Substitutions in a nanobody designed against PTS Man IIA

The target is PTS Man IIA from Lactobacillus: MVQVLICTHEEMAVGVKKTAEFIMGPQKNLHAIAAYTDEHLDYQKMIAEFLAKHSSEPVVVLTDILGGSVNTTLGKMLDQYQNLHIISGVNLPMIVQLLLSNEKTLDETIQKTIAEAKNGIQYVNQTLTKQTSSLSDDF

The starting nanobody, numbered sequentially along its chain: EVQLVESGGGQVETGGSLRLSCQASGSTSDIILVAWFRQRPGKEREFVATINYLLDLITYGSSVKGRFTISRDNAKSTVYLQMNSLKPEDTAVYYCYAKTKRSESWGQGTQVTVSS

The two are predicted to dock like this:
């Protein structure tokens, strides 16, 4: 089973996980680490322990800012952990697609996940002007 | 908590069409994904098509893309699989699957047989 870990500066990871589970229901393979908080003072050690605990499973870590300290710290761990995969710029469509994917390989899963994360970011004023079809009613 | 009942299976000639229905009952407002799977004789269950309700996203397995169409009618709590240009290798038991916020459910399956 693919394990999904949201790791962000501050409480964003906790809030995003809570929102995802409000929308999707509880997800046993969805986790959050809020870096630079009192609960997660040594987030790098926590991530390393998580990767070791799930060493036989792919772990996809979702970070906030590409090139931020959380993201670059995780990038330095790639040589040590063959099960580590990193996607930056976490949003709710990314999480939904990653957890509900039916792709045959992890690489296809990651590529589709990135595509749907990007597709979920739109200038809605412009989108509504160009389309007459209803947007999804599932908010 | 969701119950699924498939219908619309049967026997059809190569090149023919069938429309499968999957009617859901119970906590249907909690559904986040509906999918069709099939099990061909002597093979494992394989993915056919899905509707991700949260992203309004439809995905097809490579062997059926362009020939099959999945759709839904929310007023009837029903998902359809329109199967066109059927081939003998499409002969299988077709299963409806639903994931909700709290559970997963499978239908009992419907047989599709495509004759030469």
């Amino acid at each position: 089973m693919v394990q999904v870990l949201i790791c962000t500066h501050e409480e964003m990871a906790v809030g995003v996980k809570k929102t995802a589970e409000f929308i999707m229901g509880p997800q046993k393979n969805l986790h959050a680490i809020a870096a630079y908080t009192d609960e997660h003072l040594d987030y790098q050690k926590m991530i390393a322990e998580f990767l070791a605990k799930h060493s036989s499973e792919p772990v996809v870590v979702l970070t906030d800012i590409l090139g931020g300290s959380v993201n670059t710290t995780l990038g330095k761990m790639l040589d040590q952990y063959q099960n580590l995969h990193i996607i930056s710029g976490v949003n709710l469509p990314m999480i939904v697609q990653l957890l509900l994917s039916n792709e045959k390989t992890l690489d296809e899963t990651i590529q589709k996940t990135i595509a749907e994360a990007k597709n979920g970011i739109q200038y809605v004023n412009q989108t509504l002007t160009k389309q007459t079809s209803s947007l999804s009613d599932d908010f | 908590e969701v119950q699924l009942v498939e219908s619309g299976g049967g026997q059809v000639e190569t090149g023919g069409s069938l429309r499968l229905s999957c009617q859901a009952s119970g906590s249907t407002s909690d559904i986040i994904l509906v999918a069709w799977f099939r099990q061909r004789p002597g093979k494992e269950r394989e993915f056919v098509a899905t509707i991700n309700y949260l992203l309004d996203l439809i995905t097809y397995g490579s062997s059926v893309k362009g020939r099959f169409t999945i759709s839904r009618d929310n007023a009837k709590s029903t998902v359809y699989l329109q199967m066109n240009s059927l081939k003998p290798e499409d002969t299988a038991v077709y299963y409806c699957y639903a994931k909700t916020k709290r559970s997963e459910s499978w239908g009992q399956g419907t047989q599709v047989t495509v004759s030469s």

All structures and binding changes here come from a model's prediction for each variant, not from measurement.

The first mutant, K99→H in CDR3, is expected to hurt binding. The nanobody's K99 rests against target L100, and with histidine the model cannot place the nanobody reliably. Lysine's long, flexible stem may suit a leucine neighbour better than a short, polar ring does.

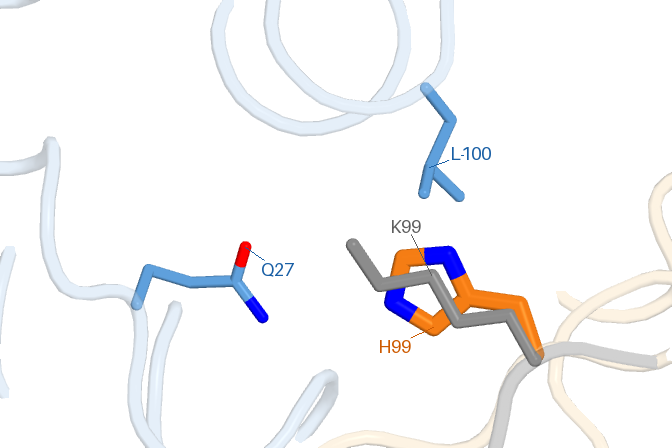
K99→H is overlaid on the parent's pose near target Q27 and L100, with the old side chain gray, the new one orange and target residues blue. The close-ups each come from a single predicted structure, whose polar contacts are dashed; only those that persist from model to model count as bonds in the text.

K101→A, also in CDR3, sharply reduces predicted binding. The lysine lies along target M24 and G25, where a helix gives way to a loop. Alanine is probably too short to cover this surface, and the mutant has no dependable binding position.

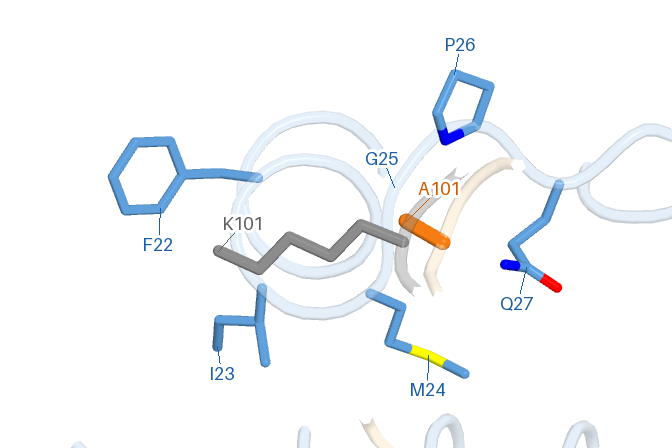
K101→A is overlaid on the parent's pose beside target F22 through Q27.

With T50→L in CDR2, predicted binding is essentially unchanged. Threonine only grazes target N102, and leucine brushes both N102 and L100. The extra hydrocarbon apparently makes too little contact to matter, so the parent sequence keeps T50.

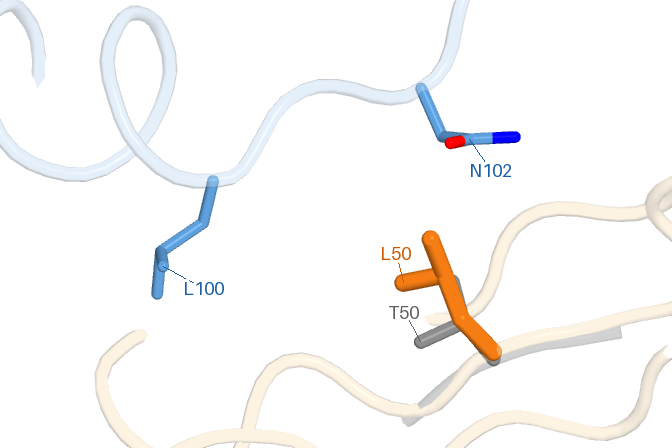
T50→L is shown with target L100 and N102.

L54→I in CDR2 is expected to help. Leucine sits against target I23 and V96, and isoleucine keeps these neighbours while also reaching M24. The side chains are equally large and both hydrophobic, so the gain likely comes from shape, with isoleucine's earlier branch fitting this greasy patch better. I54 joins the parent sequence.

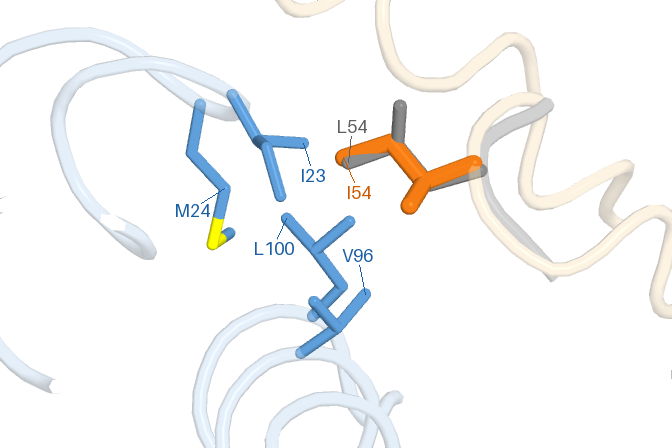
L54→I is shown among target I23, M24, V96 and L100.

Combining I32→T in CDR1 with I54→R greatly reduces predicted binding. In the parent sequence, I32 contacts target M24 and L100, while I54 covers target I23, M24 and V96. The mutant yields no trustworthy complex. Polar and charged groups plausibly suit this nonpolar surface poorly, though the blame cannot be divided between them.

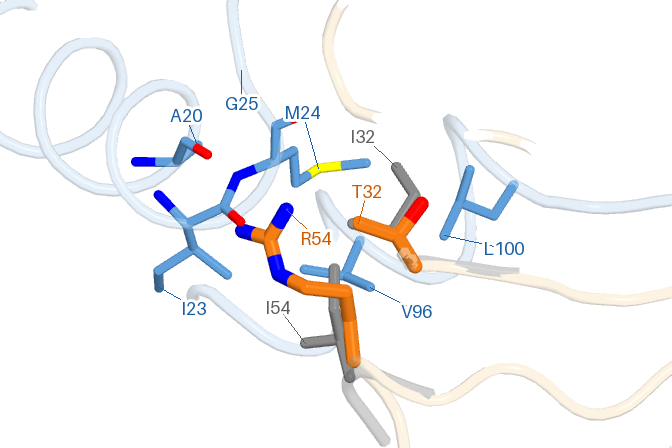
I32→T and I54→R are overlaid on the parent's pose near target I23, M24, V96 and L100.

K101→W is expected to hurt badly. Replacing the lysine that runs along target M24 and G25 again leaves the nanobody's placement uncertain. Since both tiny alanine and bulky tryptophan fare poorly, the site may need lysine's slender reach or its charge.

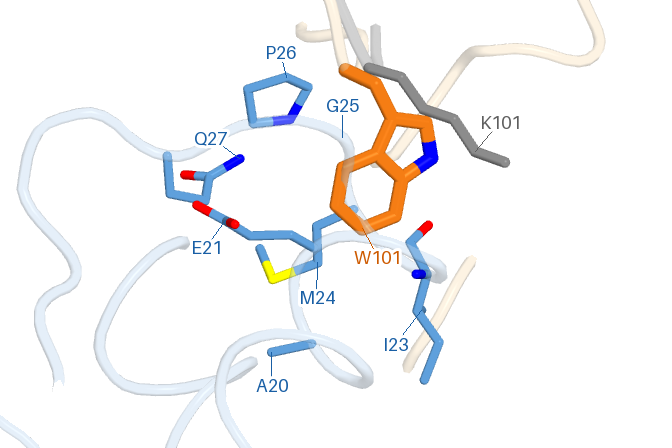
K101→W is overlaid on the parent's pose near target I23, M24, G25 and P26.

For L57→Y in CDR2, predicted binding is reduced. Leucine leans on target E116. Tyrosine keeps that contact, forms a hydrogen bond to E116 and also touches target Q97. These contacts do not explain the loss, a reminder that a new hydrogen bond need not improve a design.

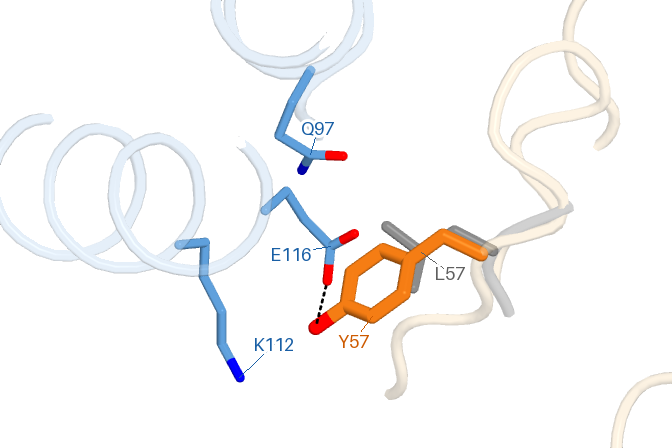
L57→Y is shown with target Q97, K112 and E116.

Together, L57→N and R102→W improve predicted binding. N57 stays against target E116 and hydrogen-bonds to both it and Q97, as befits a small amide among polar neighbours. In CDR3, R102 has no stable partner, whereas W102 settles against target P26, a common pairing of aromatic ring and proline. Elsewhere, the nanobody's F37 meets target N102, its T50 hydrogen-bonds to that same residue, and its T59 meets target E103. Neither substitution can be credited alone, and both enter the parent sequence.

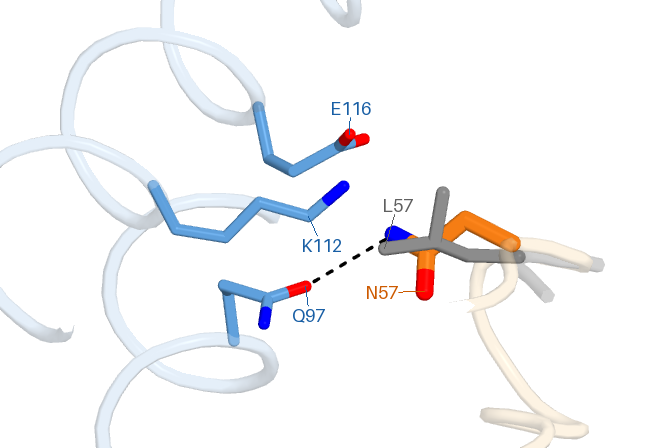
L57→N is shown with target Q97, K112 and E116.

The mutant T50→Q is expected to help. Threonine now hydrogen-bonds to target N102, and glutamine preserves this link while adding a hydrogen bond to the backbone of target L100. Leucine made no difference here in an earlier parent sequence, which suggests that extra reach pays when it ends in a polar group. Q50 is carried forward.

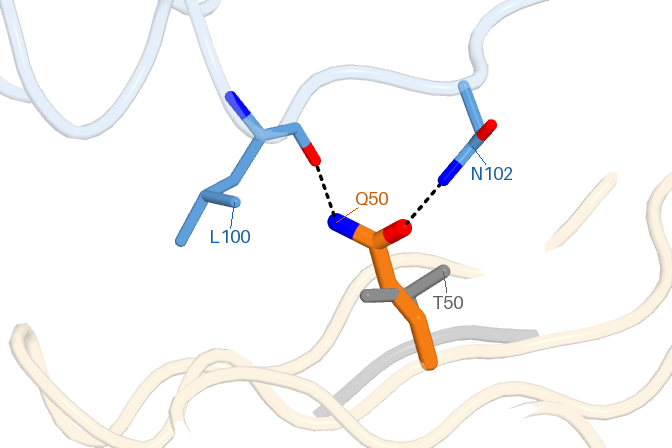
T50→Q is shown with target L100 and N102.

Predicted binding falls with N52→G in CDR2. Asparagine only skims target V96, Q97 and L100, and glycine makes no lasting contact. The nanobody's L55 also loses its hold on target Q97. N52 may therefore support the loop's shape, which flexible glycine would loosen.

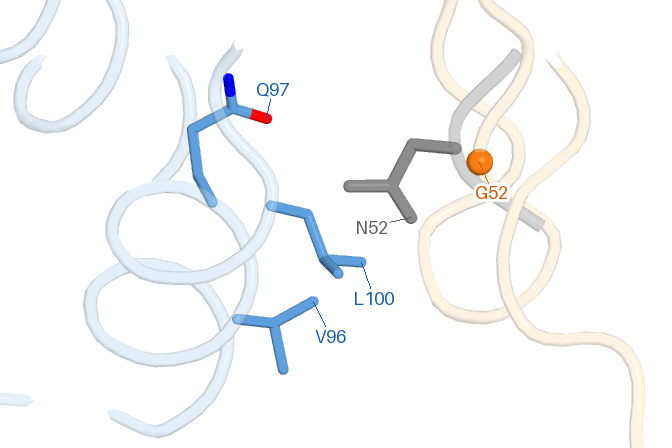
N52→G is shown with target V96, Q97 and L100.

Pairing Q50→T with K101→P is expected to hurt severely. Threonine gives up glutamine's hydrogen bonds to the target's L100 backbone and N102, leaving only a faint touch on N102. Proline retains target M24 but loses G25, and the nanobody's I32 slips off target L100. Both CDR2 and CDR3 thus lose contacts, and either substitution could contribute.

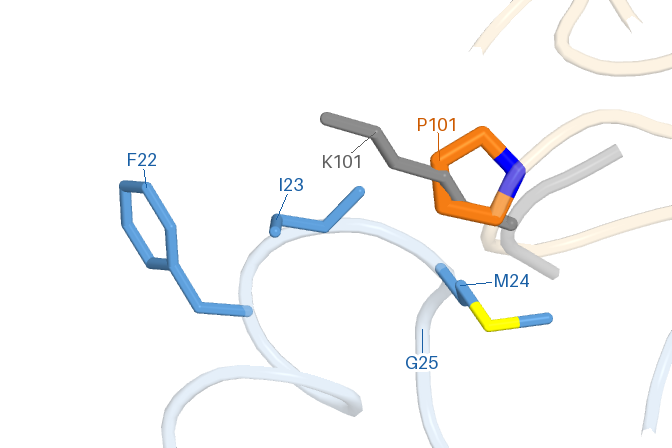
K101→P, from this double mutant, is shown with target F22, I23, M24 and G25.

K101→P with W102→R reduces predicted binding. Proline again touches target M24 without G25, the nanobody's I32 again leaves target L100, and arginine gives up tryptophan's contact with target P26. The shared losses point toward proline, although it is never tested alone. The milder drop than in the previous mutant suggests that, alongside P101, Q50 matters more than W102.

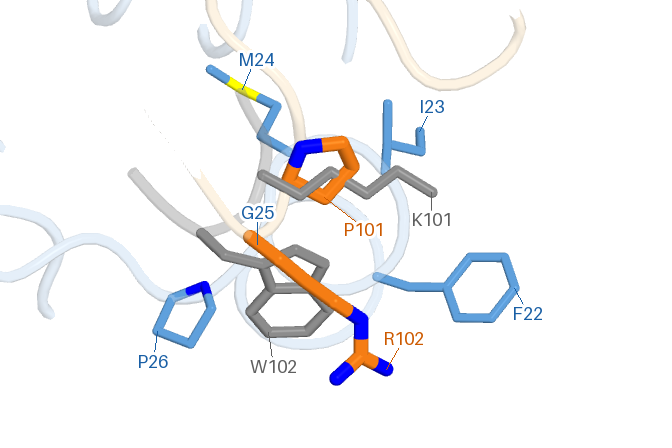
K101→P and W102→R are shown with target F22 through P26.

With I54→W and K99→L, predicted binding drops steeply. In the current parent sequence, I54 fits against target I23 and V96, and K99 against target L100. The mutant finds no convincing placement. Tryptophan may crowd the patch, or leucine may lack lysine's reach or charge, but the pair cannot tell us which.

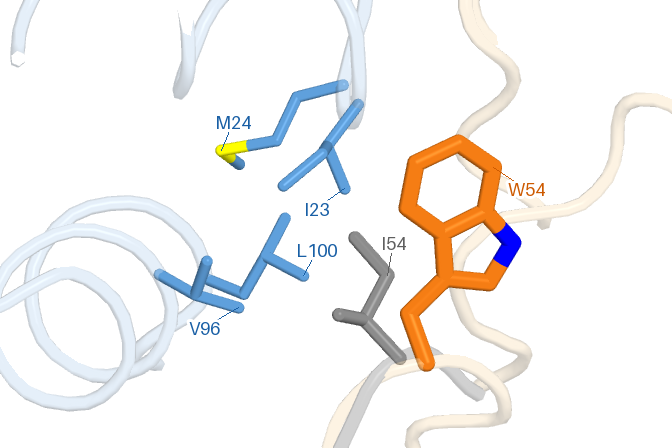
I54→W, from this double mutant, is overlaid on the parent's pose near target I23, M24, V96 and L100.

L55→T in CDR2 is expected to hurt considerably. Leucine spans P93, V96 and Q97 on a target helix, while threonine holds only V96. The nanobody's N57 also loses its hydrogen bond to target Q97. A shorter, more polar side chain seems unable to fill the site and steady the loop.

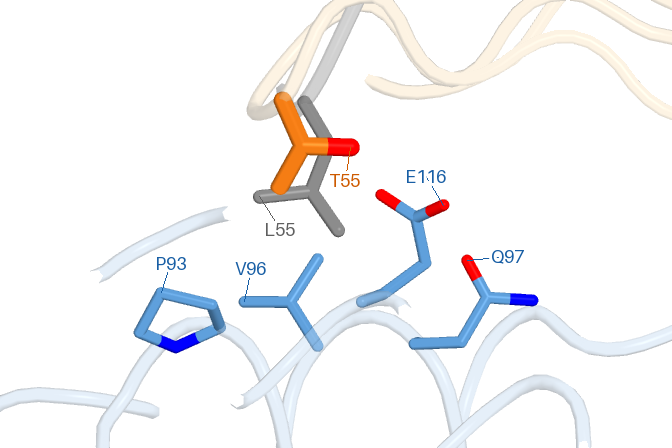
L55→T is shown with target P93, V96, Q97 and E116.

L55→F cuts predicted binding sharply. Phenylalanine keeps target P93 and V96 but loses Q97, and the nanobody's I32 parts from target L100. The larger ring may nudge the nanobody out of position. Taken with threonine, this suggests the site needs leucine's size and shape as well as its hydrophobicity.

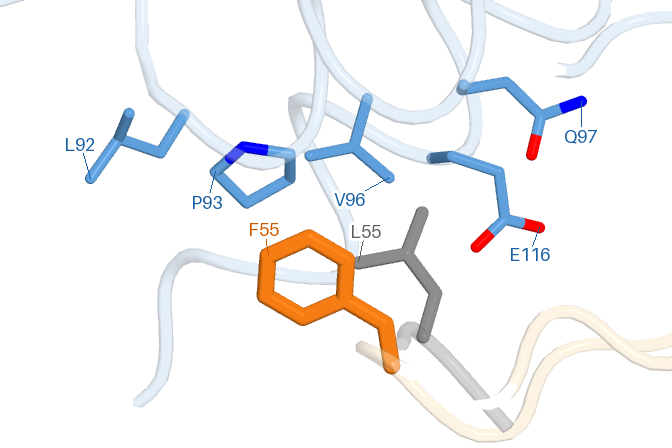
L55→F is shown with target L92, P93, V96, Q97 and E116.

The best design carries T50→Q, L54→I, L57→N and R102→W. Its interface is modelled with confidence, and its predicted binding is much improved over the start.

Its sequence is: EVQLVESGGGQVETGGSLRLSCQASGSTSDIILVAWFRQRPGKEREFVAQINYILDNITYGSSVKGRFTISRDNAKSTVYLQMNSLKPEDTAVYYCYAKTKWSESWGQGTQVTVSS

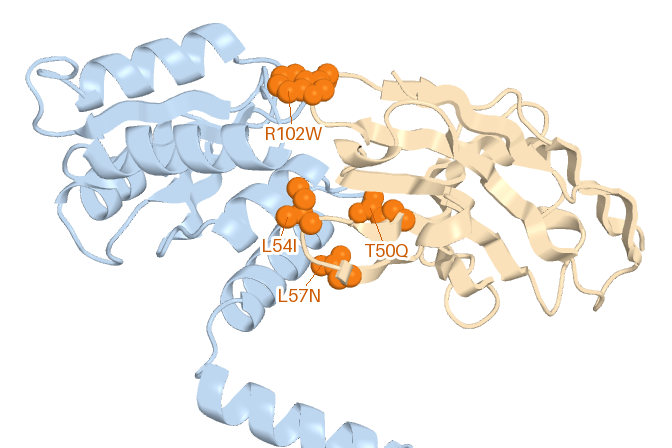
The final complex has the target in pale blue and the nanobody in pale orange, with side chains that differ from the start as orange spheres.

Against this target, the predictions favor medium-sized aliphatic side chains on the hydrophobic patch: the nanobody's I32 on target M24 and L100, I54 on target I23 and V96, and L55 on target P93, V96 and Q97. Around the patch they favor amides, with Q50 bonding to the target's L100 backbone and N102, N57 bonding to target Q97 and E116, and N52 apparently supporting CDR2. In CDR3 they favor long lysines, K99 on target L100 and K101 on target M24 and G25, with W102 on target P26. The evidence for N57 and W102 is shared, and the nanobody's F47 and T59, which touch target N102 and E103, remain untested.

The predictions argue against replacing either lysine, shrinking or enlarging L55, and putting glycine at 52 or tyrosine at 57. Less firmly, because the evidence comes from double mutants, they also discourage a polar residue at 32 and a charged or bulky one at 54.